Scientist: How does this 88-residue minibinder sit on its target, a cell-wall binding lipoprotein from Bacillaceae?

Target: MHMGGCFVKKMKYIVTMSLVLLLSACSFGETTEEKLSNILTEIYQSESDYRDVQSELNDTEKKEQANFQSMMELTKDQKEELTKQVDETAKLLDKRLELVKKESASIKKASEKMADIETLISNTKDESEKDNLKKMEEAFKNRYTAYGALTEQYNTLANLQDELYNMLVTDDAEVKEIQDKVEQVNEQNELVQKAVDKFNELTTQLNQVKEAVFASFQKGDK

Starting design: MSDDDLSPELRRYVESLAKELVEENKDDPEILEIASEQFEKLKERLKEVVRKGSEDAEEEIEYILIMMVMLVNLGTLVVSSKLKKKGS

A model of the two together, with the target as the first chain:
């Protein structure tokens, strides 16, 4: 059968009369579930850099720790080598902060898709579906807020570590000053760990809410 | 050879740092072993510097103590978010 698709322009007049019937059929077009699935796919794609940097971020942190370990073997007479290794460690710190910026940009791009979720909610007539979408939106926002708090804690930790590394090459740094800074670094590291735990908990909750929302569409279709 | 070469005050401080090193790194046995080995090397260097008593001994002692303090932090220096969970 010839498709006749090349007549689309000339069918505007016929489409007007048929459009009344097609509008009725188009009311059965893309479902709320299909619209949500498309938005979630876009969010997933927007988070690709967030997913992709995790290995390199971890590797960069391990290299920084290894450099720190090597510095502890240097003697006082090796001040030139200590200064060189402090510089290399600071470069690794800068690199991991750049990776966090790439990670953050990915999360920010994903979070901007919340506007599409809000539009879907406002256009959803079924109250049960609307309530489920609102629960999902809240779970997304909670996760993104926790990510922001995590990166704030991480950046504060990095600043303290940079200060600590620079104190090692300062001739007038005293043991007590170093000890106080080490304590600040340790305390901040605990805050970062708690922020990671919170973020991971909210990611788990978001994934559970997504599953529940899609399950609710299946039950409603029956 | 023994901690007897150190003054009572310095010995107590070094012993307190050793305890902190174990506590701060106990959850990572590989790091704990590495940090402990390096700490013992620094401790032997400290004893030698004190025994010699050269003109720059105080500066060398301070440097060694700074390195010991830094070793306490070896396992906690940087923590990646270890497993930031992926949205499914």
């Amino acid at each position: 059968m010839h498709m006749g698709g090349c007549f689309v322009k000339k069918m505007k007049y016929i489409v007007t009369m048929s459009l009344v019937l097609l509008l009725s059929a188009c009311s059965f077009g893309e479902t709320t579930e299909e619209k949500l699935s498309n938005i979630l796919t876009e969010i997933y794609q927007s988070e690709s850099d967030y997913r992709d940097v995790q290995s390199e971020l971890n590797d960069t942190e391990k290299k920084e720790q290894a450099n720190f370990q090597s510095m502890m073997e240097l003697t006082k007479d090796q001040k030139e080598e200590l200064t060189k290794q402090v510089d290399e460690t600071a470069k690794l710190l800068d690199k991991r902060l750049e990776l966090v910026k790439k990670e953050s940009a990915s999360i920010k791009k994903a979070s901007e898709k919340m506007a599409d979720i809000e539009t879907l909610i406002s256009n959803t007539k079924d109250e049960s579906e609307k309530d489920n979408l609102k629960k999902m939106e809240e779970a997304f926002k909670n996760r993104y807020t926790a990510y922001g708090a995590l990166t704030e804690q991480y950046n504060t930790l990095a600043n303290l570590q940079d200060e600590l590394y620079n104190m090692l090459v300062t001739d007038d740094a005293e043991v007590k000053e170093i000890q106080d800074k080490v304590e600040q670094v340790n305390e901040q590291n605990e805050l970062v760990q708690k922020a990671v735990d919170k973020f991971n908990e909210l990611t788990t909750q978001l994934n559970q809410v997504k599953e529940a929302v899609f399950a609710s569409f299946q039950k409603g279709d029956k | 050879m023994s901690d007897d070469d150190l003054s009572p005050e310095l010995r107590r401080y070094v012993e307190s740092l050793a305890k902190e090193l174990v506590e701060e790194n106990k959850d990572d046995p590989e790091i704990l072993e590495i940090a402990s080995e390096q700490f013992e090397k620094l401790k032997e260097r400290l004893k030698e510097v004190v025994r010699k008593g050269s003109e720059d001994a105080e500066e060398e002692i301070e440097y060694i103590l700074i390195m010991m303090v830094m070793l306490v932090n070896l396992g906690t220096l940087v923590v990646s978010s270890k497993l930031k969970k992926k949205g499914s």

Colleague: Its third helix lies along a largely hydrophobic surface that includes target Phe68, Met72, Val175, Ile178 and Val182. The first two helices add a few contacts, and the tail stretches toward target Asn207. All structures and binding effects here come from computation, not experiment.

Scientist: With that design as the reference, what do the substitutions Y63F and V79S do?

Colleague: Predicted affinity is about the same, so the reference stays. In helix 3, binder Phe63 lacks the hydroxyl that bonds to the backbone of target Leu74 and Thr75, but keeps the ring contacts and adds target Leu82. In the tail, Ser79 only grazes target Asn189, where valine rests.

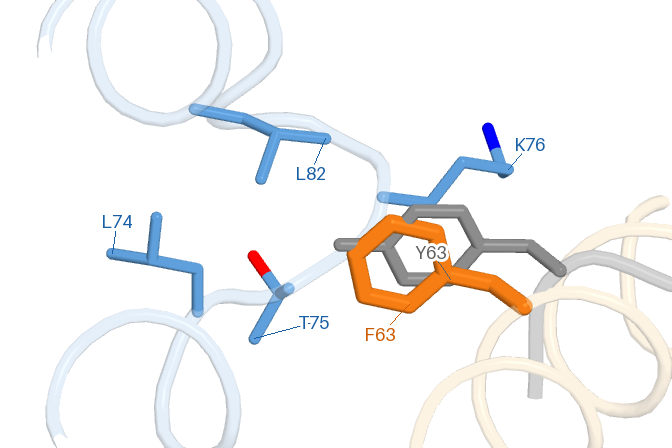
Y63F is shown beside target Leu74, Thr75, Lys76 and Leu82, with the old side chain gray, the new one orange and target residues blue. Dashes in these pictures mark polar contacts in a single prediction; the discussion ignores those that don't recur across predictions.

Scientist: What about L74I, G75R and L77K?

Colleague: Predicted binding is weaker. At the end of helix 3, Ile74 keeps only target Phe68, while Arg75 meets target Gln65. Binder Lys77 loses leucine's contacts with target Phe68 and Tyr165. A charge may suit that aromatic patch poorly, though this variant doesn't isolate it.

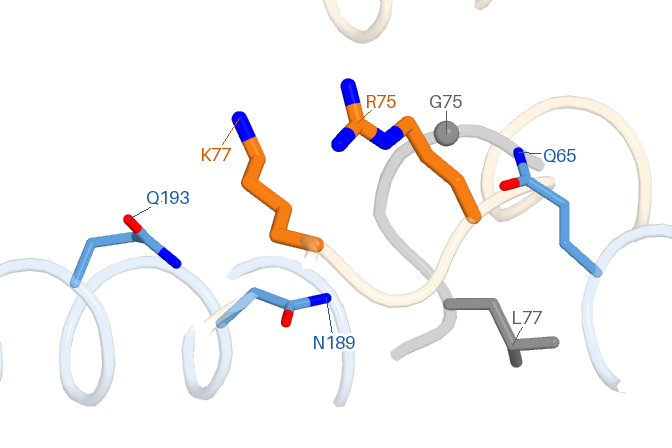
L77K and G75R appear with target Gln65, Asn189 and Gln193, the old binder overlaid on the new pose.

Scientist: And Q38Y with S88Q?

Colleague: The predicted effect is neutral. In helix 2, Tyr38 keeps a hydrogen bond to target Glu73 and adds contact with target Met72. At the binder's tip, Gln88 gives up serine's bonds to target Asn207. Neither is kept.

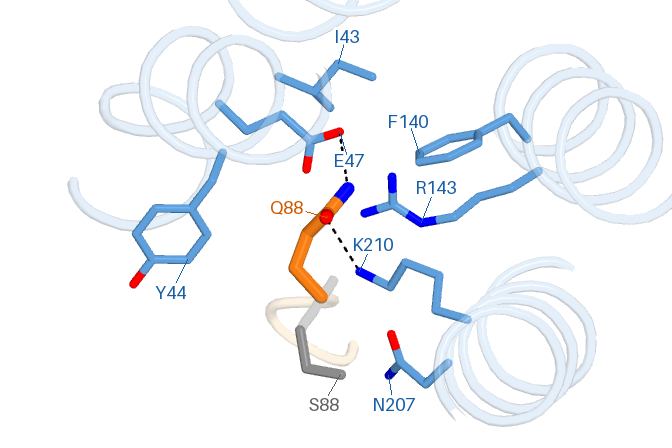
S88Q is shown with target Glu47, Arg143, Asn207 and Lys210.

Scientist: How does the variant with E24D, I31A and V78F fare?

Colleague: Predicted affinity is far lower. Binder positions 24 and 31, in the first two helices, lose only glancing contacts. In the tail, Phe78 meets target Gln65 instead of Arg96, and binder Leu77 leaves target Phe68. The bulky ring may dislodge its neighbor, but the other substitutions could contribute.

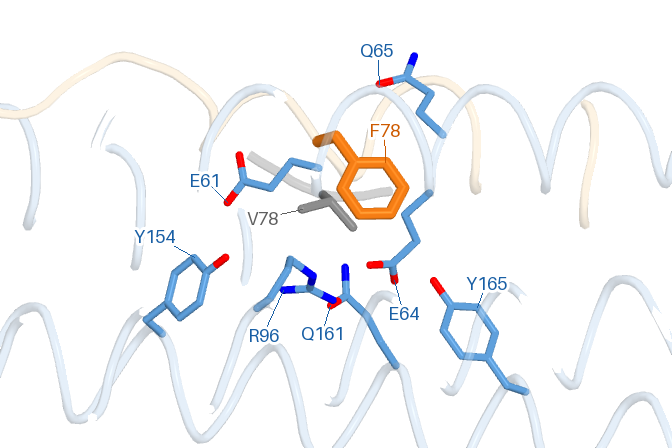
V78F appears among target Glu61, Glu64, Gln65 and Arg96.

Scientist: What comes of Q38L and V79I?

Colleague: They are predicted to strengthen binding, and this variant becomes the reference. Binder Leu38 still lies against target Gln69 and Glu73, without glutamine's hydrogen bonds. Binder Ile79 shifts from target Asn189 to Tyr154 and Val192, and its backbone bonds to target Glu61. Better nonpolar packing may outweigh the lost bonds, though neither substitution can be credited alone.

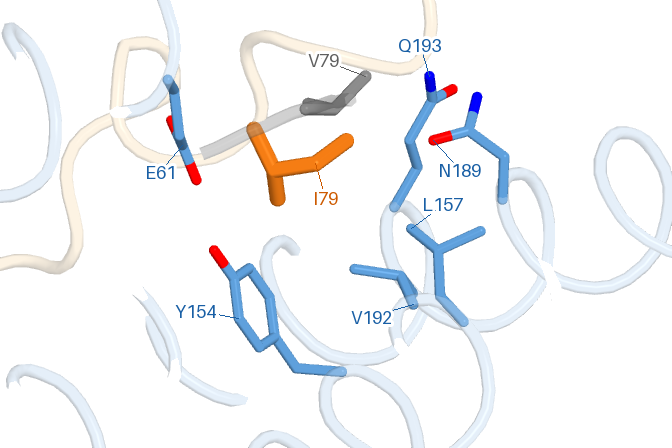
V79I is shown with target Glu61, Tyr154, Asn189 and Val192.

Scientist: From there, what do I34Y and M70F do?

Colleague: The predicted effect is negative. In helix 2, Tyr34 adds hydrogen bonds to target Gln69 and Glu73. In helix 3, Phe70 keeps methionine's hydrophobic partners and adds target Val182. Yet binder Tyr13 loses its packing against target Val175 and Gln179, so the new rings may alter how the binder sits.

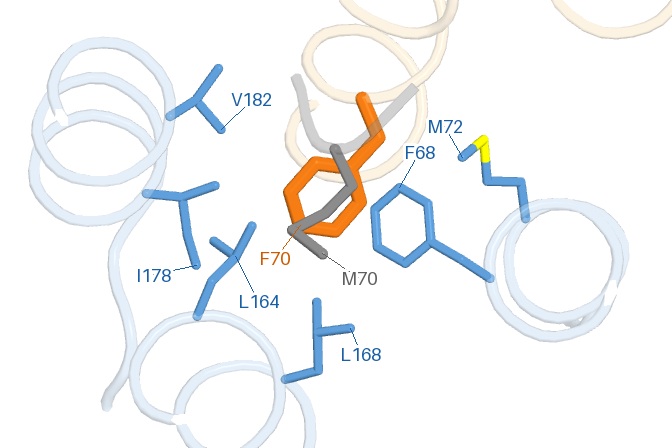
M70F appears among target Phe68, Met72, Leu164, Leu168, Ile178 and Val182.

Scientist: And E24I together with K82L?

Colleague: That pair is predicted to weaken binding. Binder Ile24 removes a like charge near target Glu190 but loses contact with target Asn186. In the tail, Leu82 trades a hydrogen bond with target Gln193 for contact with target Leu150 and Tyr154. Binder Val69 and Val72 both leave target Val182, which may be the cost.

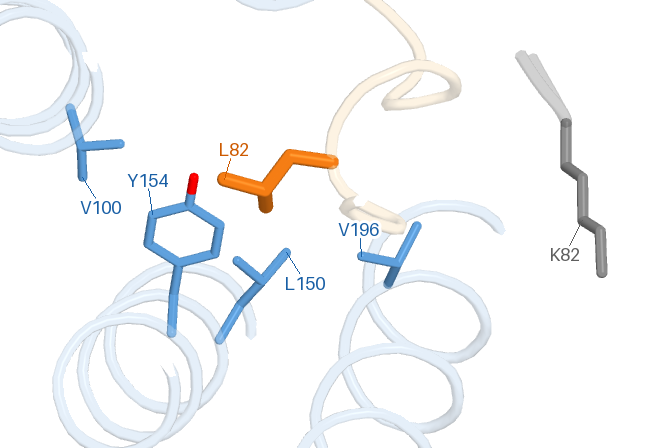
K82L is shown with target Leu150 and Tyr154, the old binder overlaid on the new pose.

Scientist: What about N73A, L74F and T76S?

Colleague: Predicted binding is far stronger, making this the new reference. All three lie late in helix 3. Binder Ala73 keeps target Val182 but drops asparagine's bond to target Asn186, which now bonds to the backbone of binder Val72. Binder Phe74 lies against target Gln65 and Phe68, and binder Ser76 adds a side-chain bond to target Gln161. The backbones of binder Leu77 and Val78 also gain bonds. Smaller side chains may let the helix settle better, but the gain belongs to the trio.

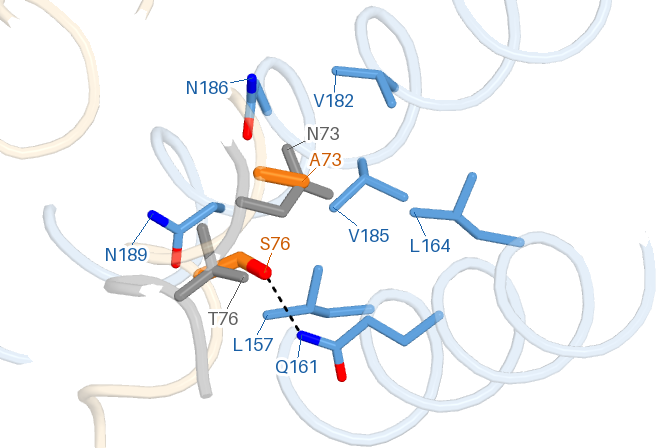
T76S and N73A appear with target Gln161, Val182, Asn186 and Asn189.

Scientist: How do E62K, M67Q and F74L compare with that?

Colleague: Predicted affinity is lower. In helix 3, Lys62 and Gln67 gain hydrogen bonds to the target backbone, and Leu74 regains target Gln69. However, binder Tyr63, Ser76 and Leu77 each lose a bond. Polar glutamine may be a poorer partner than methionine for target Met72.

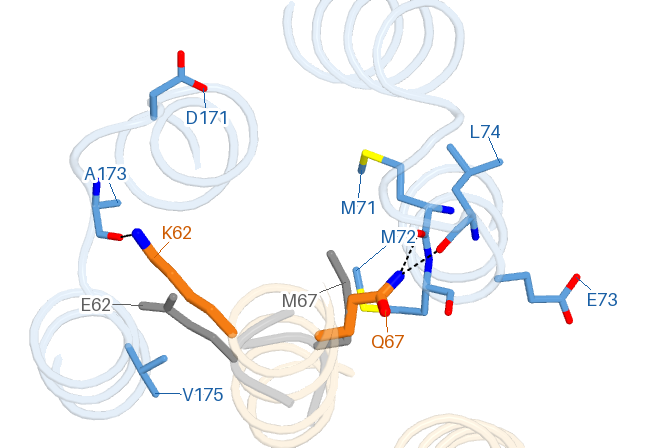
M67Q and E62K are shown with target Met71, Met72, Leu74 and Ala173.

Scientist: What happens with I31Y, M67R and S80V?

Colleague: Their predicted effect is negative. Binder Tyr31 gains a bond to target Gln65, and binder Arg67 still touches target Met72, though it brings a charge. In the tail, Val80 loses serine's side-chain bond to target Glu61 and moves from target Leu57 to Tyr154. Either the charge or the missing hydroxyl could matter.

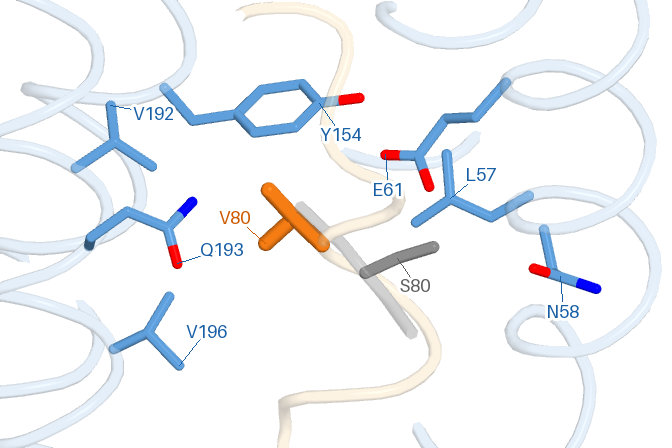
S80V appears with target Leu57, Glu61 and Tyr154.

Scientist: And the variant carrying A73F, F74L and L83R?

Colleague: Predicted binding is weaker. Binder Phe73 reaches additional target residues, including Phe68, Leu164 and Tyr165, while binder Leu74 keeps the ring's partners. In the tail, Arg83 adds a salt bridge to target Glu103. But the backbone bonds from binder Val72, Leu77 and Val78 disappear, suggesting that added bulk unseats this stretch.

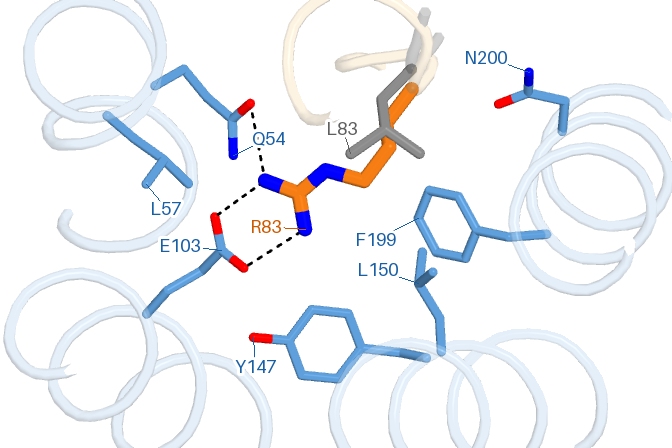
L83R is shown with target Gln54, Glu103, Leu150 and Phe199.

Scientist: What do I66F and F74V do?

Colleague: They are predicted to weaken binding greatly. In helix 3, Phe66 leaves target Val175 for Met167, Leu168 and Ala173, and binder Leu65 loses that valine too. Binder Val74 retains only target Phe68. The ring may displace the helix, or the short, branched valine may fit poorly.

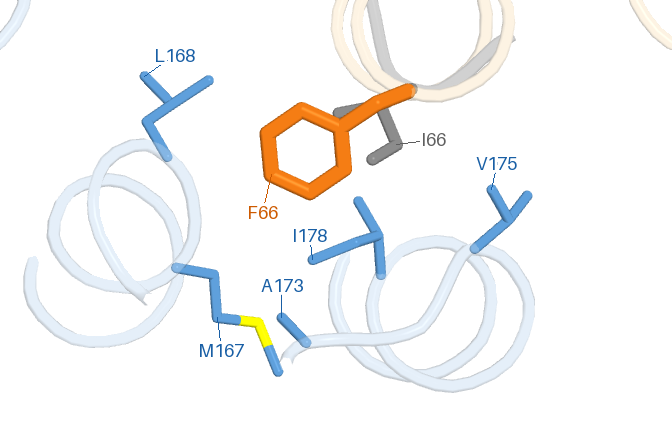
I66F appears among target Met167, Leu168, Ala173, Val175 and Ile178.

Scientist: How about E24R, F74L and S76A?

Colleague: Predicted affinity is essentially unchanged, and the reference stays. Binder Arg24 forms salt bridges with target Glu183 and Glu190. Binder Leu74 keeps target Phe68, and binder Ala76 retains the backbone bond to target Gln161 while losing the side-chain one. The ring and hydroxyl seem dispensable, unless the salt bridges offset their loss.

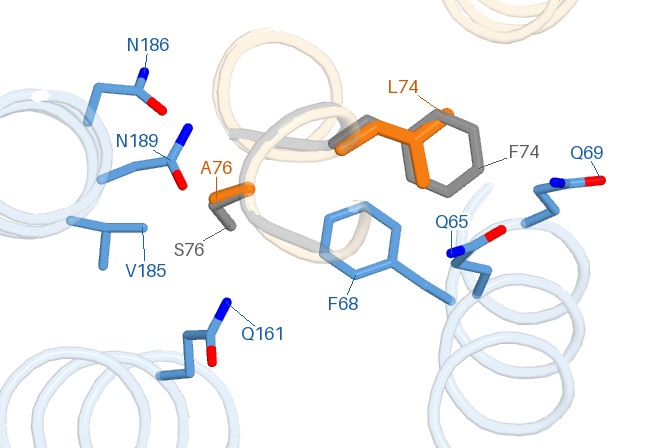
S76A and F74L are shown with target Phe68, Gln69, Gln161 and Asn189.

Scientist: What comes of K19E, Y63F and I79V?

Colleague: The predicted effect is neutral, so none is carried forward. Position 19, in helix 1, makes no lasting target contact either way. Binder Phe63 again trades hydrogen bonds for target Leu82. Binder Val79 keeps isoleucine's contacts, suggesting the extra carbon matters little here.

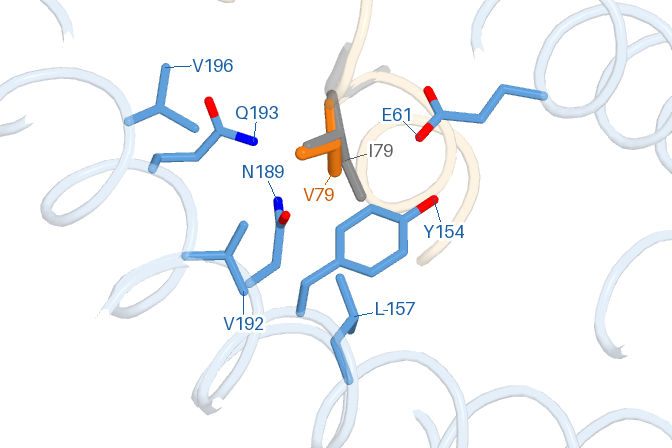
I79V appears with target Glu61, Tyr154 and Val192.

Scientist: And K85Q with G87Y?

Colleague: Predicted binding is about the same. Both tail positions only skim the target in the reference. Binder Gln85 now bonds to target Gln54, and binder Tyr87 bonds to target Glu47 and lies against target Phe140, Arg143 and Leu206. The contacts don't explain the lack of gain.

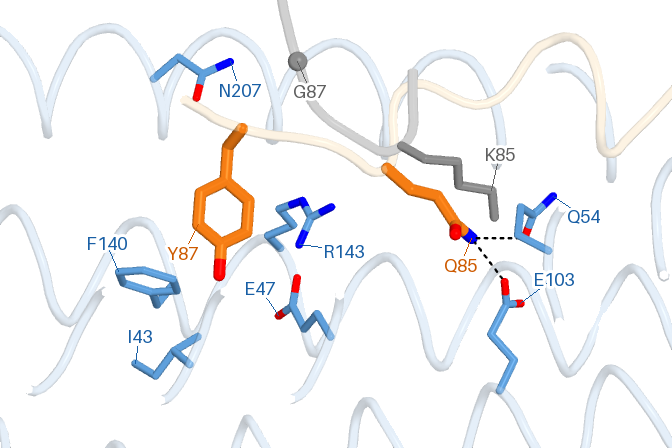
G87Y and K85Q are shown with target Glu47, Gln54, Phe140 and Arg143.

Scientist: Which design is best overall?

Colleague: The one carrying Q38L, N73A, L74F, T76S and V79I. Its predicted binding is far stronger than the starting design's, and its interface is modelled with confidence.

Final design: MSDDDLSPELRRYVESLAKELVEENKDDPEILEIASELFEKLKERLKEVVRKGSEDAEEEIEYILIMMVMLVAFGSLVISSKLKKKGS

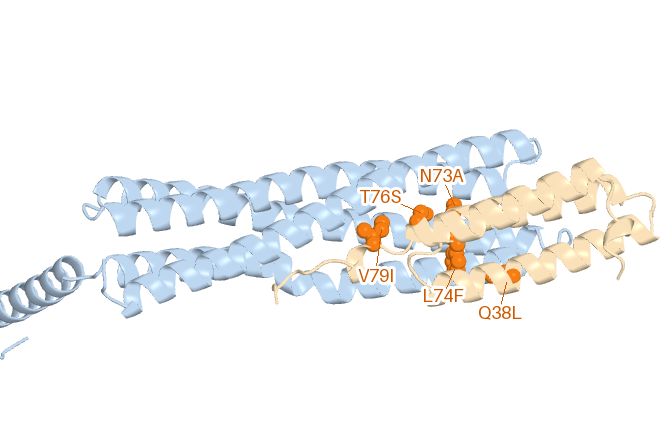
The final complex shows the target in pale blue and the binder in pale orange, with side chains that differ from the start as orange spheres.

Scientist: So what does this target want from a binder?

Colleague: The predictions favor a hydrophobic third helix, with binder Ile66, Met67, Val69 and Met70 covering the surface around target Met72 and Ile178. They favor small residues at binder positions 73 and 76, phenylalanine or leucine at 74, and leucine at 77 against target Phe68. In the tail, they favor isoleucine or valine at 79 against target Tyr154 and Val192, and serine at 80 bonding to target Glu61.

They disfavor variants with phenylalanine at binder positions 66, 70, 73 or 78, glutamine or arginine at 67, isoleucine or valine at 74, or lysine at 77. Since substitutions come in groups, each preference is an inference. Extra contacts at the tail's tip bring no predicted gain, and keeping helix 3 seated, with the backbone bonds around its end intact, appears to matter more.